Redesigning a minibinder against a fungal glutathione S-transferase

The target is glutathione S-transferase from Dimargaris cristalligena: MSTFEVYYARLAGLGETTRCLLDYADAKWTNTYMEEWAEIATTTPYGKVPVLRETTTDGQHIELCESRAIERYLARRFGLYSDDLVEAARIDAVASQFDDAMRPLGAARFGPEAARPALMEHYRKEVTRLFTRHGAQLAANGNNGHYFGDRTTWADIVAYMGIRTLGHYEPFDEELWALKTKSHQKLIDILEADPNFRRYLERSESRLASYVPLPPPNVN

The starting design is an 85-residue minibinder: MTLAEKIVDAAQEKAKEEGLSIEGMAKELLDAILKEADGDFKKLMQLHKEVTEELVKRAEEGSEDAYKAMIQLNSDFFYDLMRLA

Co-folded model of the target and the binder:
Amino acid sequence: MSTFEVYYARLAGLGETTRCLLDYADAKWTNTYMEEWAEIATTTPYGKVPVLRETTTDGQHIELCESRAIERYLARRFGLYSDDLVEAARIDAVASQFDDAMRPLGAARFGPEAARPALMEHYRKEVTRLFTRHGAQLAANGNNGHYFGDRTTWADIVAYMGIRTLGHYEPFDEELWALKTKSHQKLIDILEADPNFRRYLERSESRLASYVPLPPPNVN
Amino acid sequence: MTLAEKIVDAAQEKAKEEGLSIEGMAKELLDAILKEADGDFKKLMQLHKEVTEELVKRAEEGSEDAYKAMIQLNSDFFYDLMRLA
């Protein structure tokens, strides 16, 4: 059985879906928390985080960077992906769609004031488009709480994690929350009832409470 | 002419000359901001703000490329900050 190490900051951010996949599969893994920005340049393959480090059962050492590449690797490894070429591409498309919709979030929340109304409008438009289009996709799959087939895939988990991130930063946007409730509530309920996903929820409770946000780089 | 105006002029000129996409123009803007800040985070944040304000001004004057580049630059900038976190 492989062992894994997640190297990332002491926060959810781009590392939390990877942690979720590892708990979902009941893998042996640990966090190694970066403490300073300077560490990244000398200890990571691309000068960026998160990084997944794996020691395989035969003693090989694997080091992966790029959050979605790491997640896809684990999803494939843990049966949350697909051997069907088209379905795999569609799972990838869902993850990319959440990246596109969530990418403007920081700009909408922290962008310069002169641009803030336009940045917020773009963010709201992208998230509205996401939930509207994905709601139709879920309905076309029989409205069974899954993007594909009748099983949990990485697409479902990405969607859950994206929605939780939206809730963290947009607590008073009732229109977006109503749209998400209409389209994704069954997906949320099924994951929260899934023993594997509940393992993540239970194990992550103390980790999430222990997280200390690192500020953006602000060394002079 | 301010540094922000020079950066936006150069990026718009290069985008016209080379047929850059909006994403390419945003990357030119970001690269110029990073180069001028030279590792100084306070200067980075201030220059990014000033370049954004100049793009907003040009968008208000009718430049569709400035509007789209402003949105793309800000999305990329803050997303990249989160990847370093």

The site includes a helical stretch of the target running from Arg103 to His122, with a loop around Pro112, and a neighboring patch formed by Tyr8, Leu14, Trp37, Lys48 and Glu66. The binder meets it mainly with its third and fourth helices and its short C-terminal tail. Every structure and outcome here comes from computation, with no experiment to confirm it.

Each trial makes one or more replacements in the binder and is compared with the current lead, which at first is the starting design.

What does Y67W do in the fourth helix?

Result: Computed binding is about the same, and the replacement is set aside. The binder's Tyr67 rests against the target's Ala118, whereas tryptophan only grazes it. A larger ring buys no extra packing, and the looser contact seems to cost little.

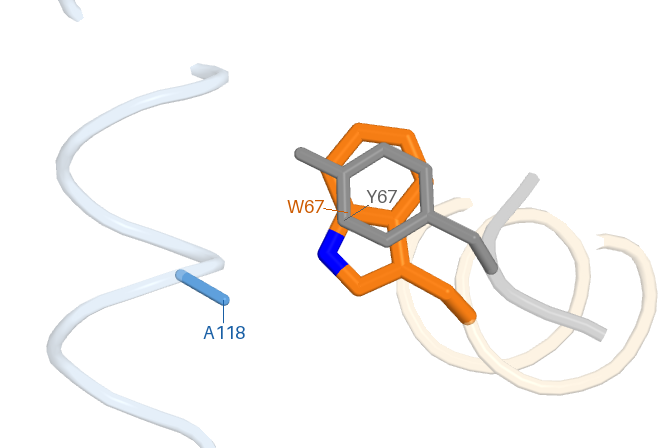
Y67W beside the target's Ala118, with the old side chain in gray, the new one in orange and target residues in blue. Each close-up shows one of several predicted models, with close polar atoms joined by dashes; a bond that most other predictions lack is treated as absent in the text.

How does E53V fare in the third helix?

Result: The model sees no real difference, so Glu53 stays. Both glutamate and valine merely brush the target's Ala114. Trading a charge for a hydrophobic group probably achieves little when so little of the side chain meets the target.

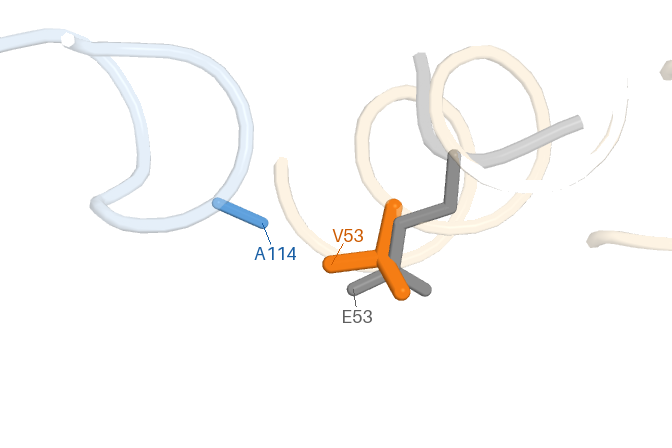
E53V near the target's Ala114.

What happens with N74L+S75M, at adjacent positions in the fourth helix?

Result: Computed binding drops sharply, and the pair is discarded. In the current lead, Asn74 lies against the target's Leu119 and Ser75 against its Arg103. With leucine and methionine there, the model cannot place the binder reliably. Larger hydrophobic side chains may crowd a close-fitting surface, but either replacement could be responsible.

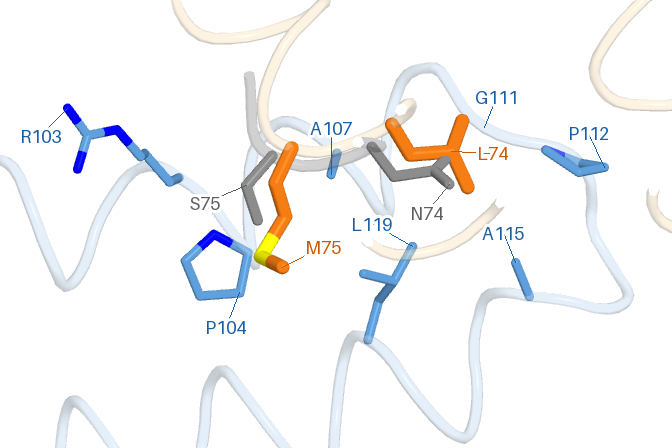
N74L+S75M, with target residues including Arg103, Pro104, Ala107 and Leu119.

What about M70F+L84R, one in the fourth helix and one in the tail?

Result: This variant is far less likely to bind, by the model, and is not kept. The binder's Met70 sits against the target's Ala115 and Leu119, and its Leu84 against Trp37. The variant has no dependable bound position. A rigid ring might not fit where flexible methionine does, or arginine might be repelled by the target's nearby Lys48. The trial cannot separate these possibilities.

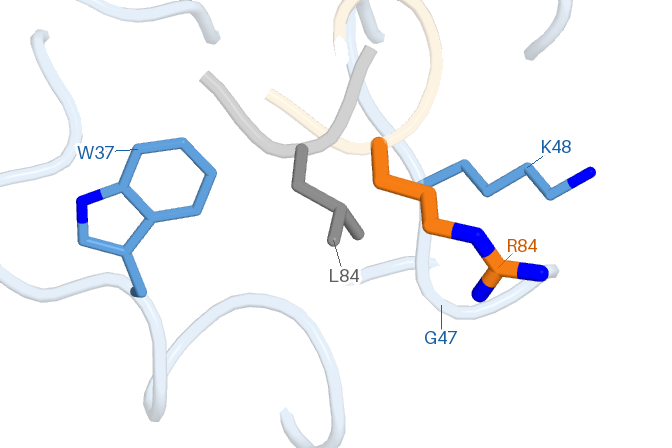
L84R with the target's Trp37, Gly47 and Lys48.

What comes of M82Q, near the end of the fourth helix?

Result: Computed binding goes up, and this design becomes the current lead. Met82 makes only glancing contact with the target's Tyr8 and Leu14. Gln82 settles against Leu14 and forms a hydrogen bond with Tyr8 that involves the backbone. Elsewhere, the binder's Ser75 comes to rest on the target's Pro104. Glutamine has a similar reach to methionine but ends in a polar amide, which plausibly suits a spot offering both packing and hydrogen bonding.

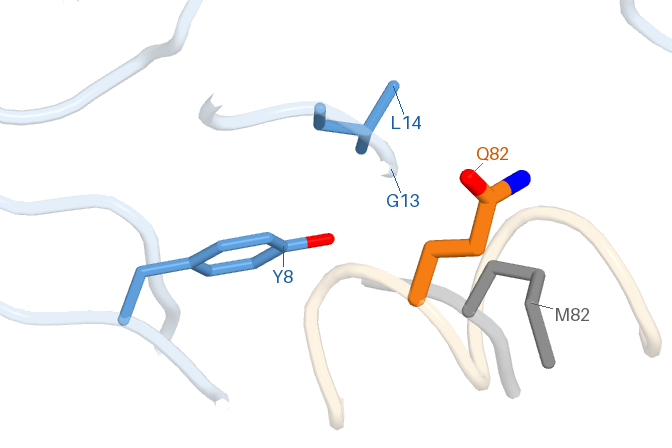
M82Q with the target's Tyr8, Gly13 and Leu14.

How does Y67H+A85F turn out, in the fourth helix and at the C-terminus?

Result: By the model, the design is more likely to bind, and both replacements join Gln82 in the current lead. His67 only skims the target's Ala118, where tyrosine had packed. Ala85, by now just brushing the target's Gly47 and Lys48, gives way to a phenylalanine that lies against Trp37 and makes a backbone hydrogen bond to Lys48. The binder's Asp80 also gains a salt bridge to the target's Arg103. Aromatic packing in the tail is an appealing explanation, but neither replacement is tested alone.

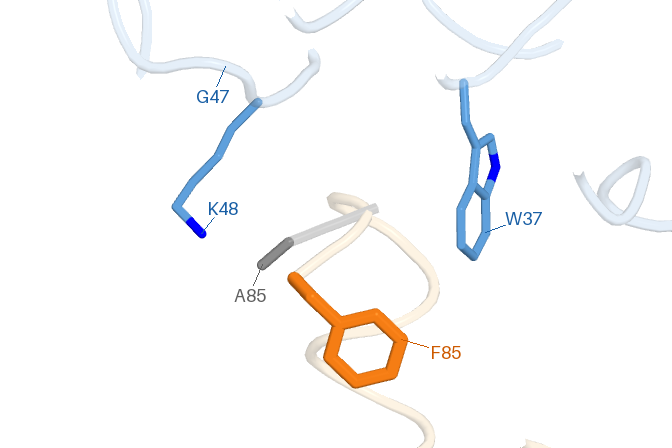
A85F with the target's Trp37, Gly47 and Lys48.

What is the effect of Q82V+R83N, where the fourth helix ends?

Result: Computed binding goes down, so Gln82 and Arg83 remain. Val82 touches the target's Phe110 but gives up the hydrogen bond to Tyr8 and the packing on Leu14. Arg83 lies along the target's Leu14 and Lys48 and forms a salt bridge with Glu66, while Asn83 keeps only the Leu14 contact.

The binder also shifts. Its Phe78 gains contact with the target's Pro112, but its His48 leaves Pro112, Tyr79 leaves Leu14, and Asp80 parts from Arg103. Removing arginine's positive charge from beside Lys48 might seem helpful, yet any such relief appears to be outweighed by what the two shorter side chains lose.

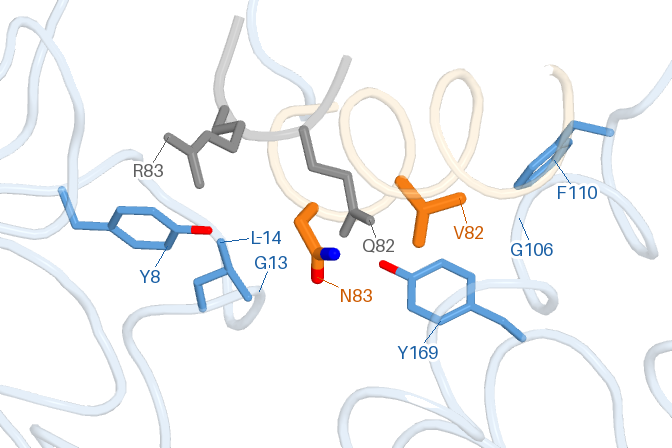
Q82V+R83N, with the old binder laid onto the new pose, among the target's Tyr8, Leu14 and Phe110.

What does G39A do in the loop before the third helix?

Result: Computed binding holds roughly level, and the current lead stands. Gly39 makes a backbone hydrogen bond to the target's Asn218, whereas alanine has no consistent contact. The binder's Leu81 picks up the target's Pro215, and the salt bridge from Asp80 to Arg103 disappears. These changes may offset one another, or each may matter little.

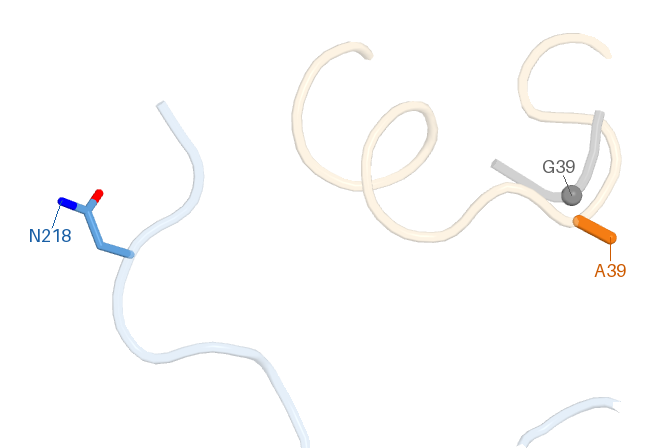
G39A near the target's Asn218.

What happens when K49E reverses a charge in the third helix?

Result: The design is about as likely to bind as before, by the model, and Lys49 is retained. Lysine and glutamate both lean on the target's Pro112. Proline is uncharged, so the contact probably uses the carbon stem that the two side chains share, whichever charge sits at the tip.

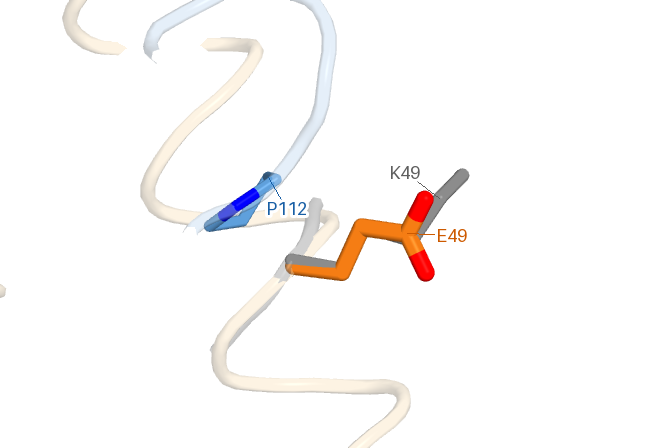
K49E beside the target's Pro112.

How does I71S fare in the fourth helix?

Result: Computed binding falls steeply, and the replacement is rejected. The binder's Ile71 presses against the target's His122, and with serine the model finds no convincing arrangement of the complex. A small polar group cannot cover the histidine ring as isoleucine does, which suggests that hydrophobic bulk matters here. Ile71 may also support the binder's own fold.

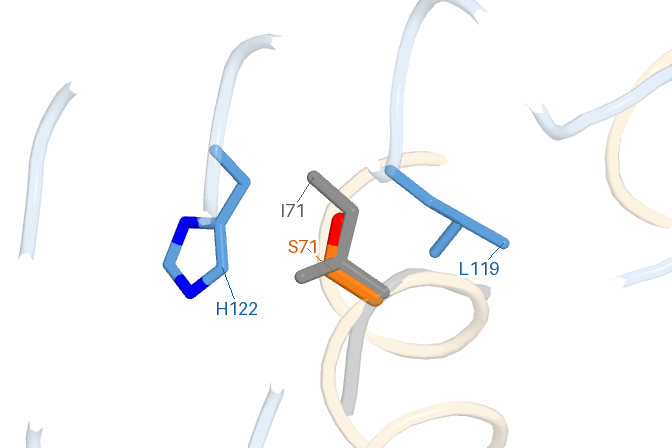
I71S, with the variant laid onto the earlier design's pose, beside the target's Leu119 and His122.

What about F78L, further along the same helix?

Result: The model rates this design much less likely to bind, so Phe78 stays. Its ring spreads across the target's Gly106, Ala107, Phe110 and Gly111, and the leucine variant has no reliable placement. Glycine and alanine leave the target's helix exposed, making room for a broad, flat ring next to Phe110. Leucine is also hydrophobic, but it is smaller and branched, so size and shape probably count here.

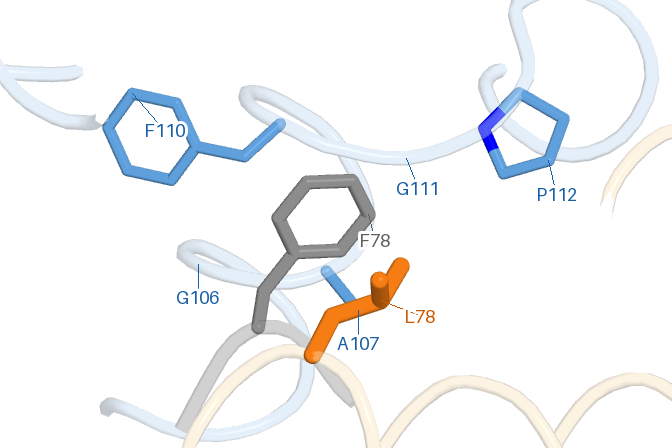
F78L with the target's Gly106, Ala107, Phe110, Gly111 and Pro112.

What comes of V56E+Y79E, in the third and fourth helices?

Result: There is a large fall in computed binding, and neither replacement is kept. The binder's Val56 sits on the target's Ala115, and its Tyr79 on Leu14 and Arg103. With both glutamates, the bound position becomes uncertain. Glu79 could in principle pair with Arg103, but placing charges against alanine and leucine likely costs both packing and favorable contact with water. The share of each replacement is unknown.

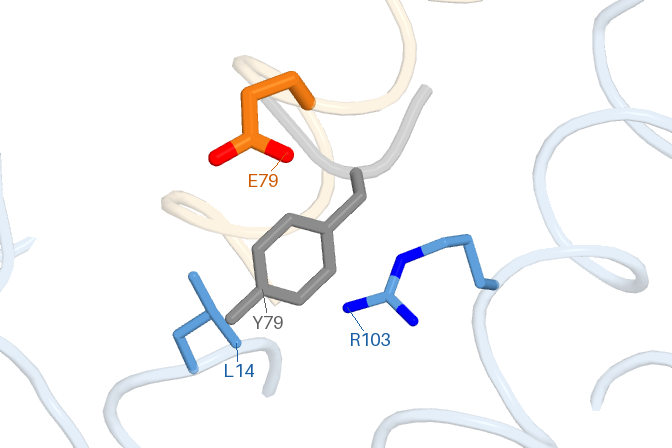
Y79E with the target's Leu14 and Arg103.

How does N74T+F78A turn out, one helical turn apart?

Result: This design is far less likely to bind, by the model, and is dropped. Thr74 only brushes the target's Leu119 and nearby residues, where asparagine had packed. Of the patch that Phe78 covered, Ala78 reaches only Ala107. The binder's Met70 moves off Leu119 and gains Ala118, Val56 loses Ala115, and Ser75 loses Pro104. Removal of the ring could be explanation enough, given what F78L does alone, so threonine's own effect remains open.

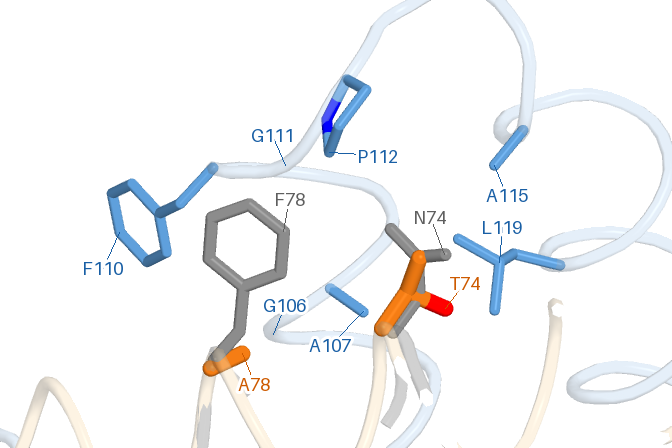
N74T+F78A, with target residues including Gly106, Ala107, Phe110 and Leu119.

What is the effect of D40E in the loop before the third helix?

Result: Computed binding hardly moves, and Asp40 stays. Neither acidic side chain holds a lasting contact with the target, so the extra length seems to offer nothing. The binder's Ser75 loses touch with the target's Pro104 at no evident cost.

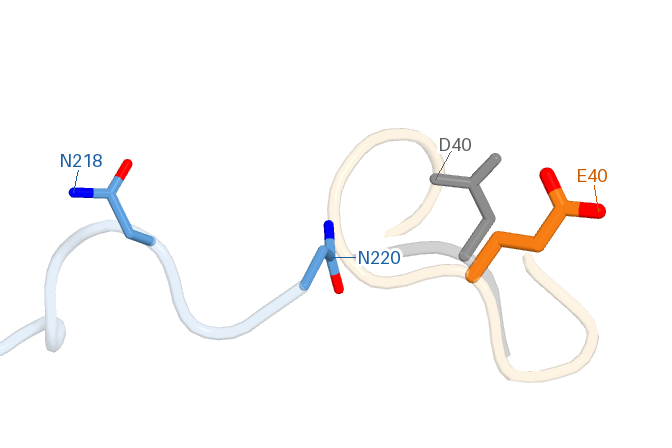
D40E near the target's Asn218 and Asn220.

What does D80T do in the fourth helix?

Result: The design becomes less likely to bind, by the model, and the replacement is passed over. Asp80 forms a salt bridge with the target's Arg103, while neutral threonine makes no stable contact. Ser75 again leaves Pro104. Losing a negative charge near arginine is a reasonable explanation, although the same bridge vanishes with G39A without a penalty. Overall charge may matter more than that particular pairing, or threonine may suit the helix poorly.

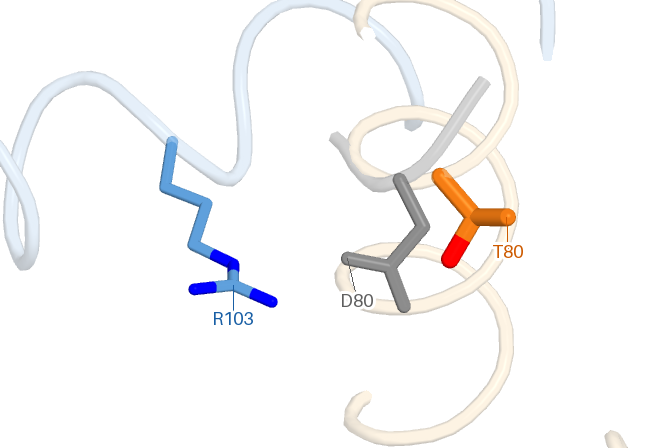
D80T near the target's Arg103.

What happens with L84G in the tail?

Result: Computed binding rises, and the replacement enters the current lead. Leu84 lies against the target's Trp37 and Ile40. Glycine gives up that packing and makes a backbone hydrogen bond to the target's Lys48. The binder's Ser75 and Asp80 also lose their links to Pro104 and Arg103, respectively, so a tally of contacts would not anticipate this gain. Glycine can adopt backbone angles that other residues resist, which may let the tail fit more comfortably along the target.

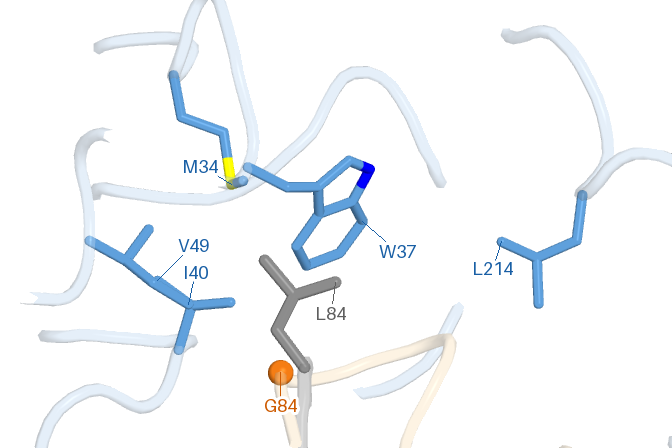
L84G with the target's Met34, Trp37, Ile40, Val49 and Leu214.

The best design overall carries Y67H+M82Q+L84G+A85F. By the model, it is far more likely to bind than the starting design, and its interface is predicted with confidence.

Its sequence is: MTLAEKIVDAAQEKAKEEGLSIEGMAKELLDAILKEADGDFKKLMQLHKEVTEELVKRAEEGSEDAHKAMIQLNSDFFYDLQRGF

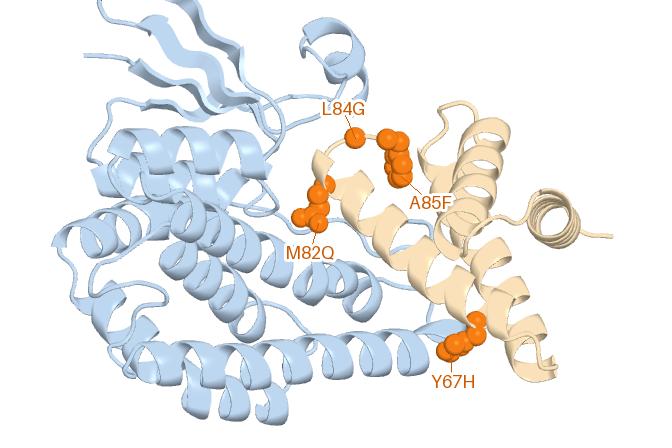
The final complex, with the target in pale blue, the binder in pale orange and the side chains that differ from the start as orange spheres.

For this target, the predictions favor a binder whose fourth helix carries a broad aromatic ring at 78, over the target's Gly106 to Gly111, and a substantial hydrophobic side chain at 71, against His122. These have the clearest support, since shrinking either one alone sharply lowers computed binding. Around them, the binder's Val56, Met70, Asn74, Ser75 and Tyr79 are worth keeping, though they are only changed in pairs. Its His48, Lys49 and Thr52 cover the target's Pro112, and its Asp76 forms a salt bridge with Arg103.

Toward the C-terminus, the predictions favor polar contacts and flexibility: glutamine at 82 beside the target's Tyr8 and Leu14, arginine at 83 reaching Glu66, and glycine at 84 for a backbone hydrogen bond to Lys48. Aspartate is preferred to threonine at 80. Phe85 also hydrogen-bonds to Lys48 through the backbone, but no longer packs on Trp37 in the final complex, so the need for its ring is uncertain.

The replacements tried at binder positions 39, 40, 49 and 53, and tryptophan at 67, make little predicted difference. The changes to avoid are trimming Ile71 or Phe78 and, more tentatively, adding bulk at 74 and 75, putting charges at 56 and 79, combining phenylalanine at 70 with arginine at 84, or shortening the polar side chains at 82 and 83.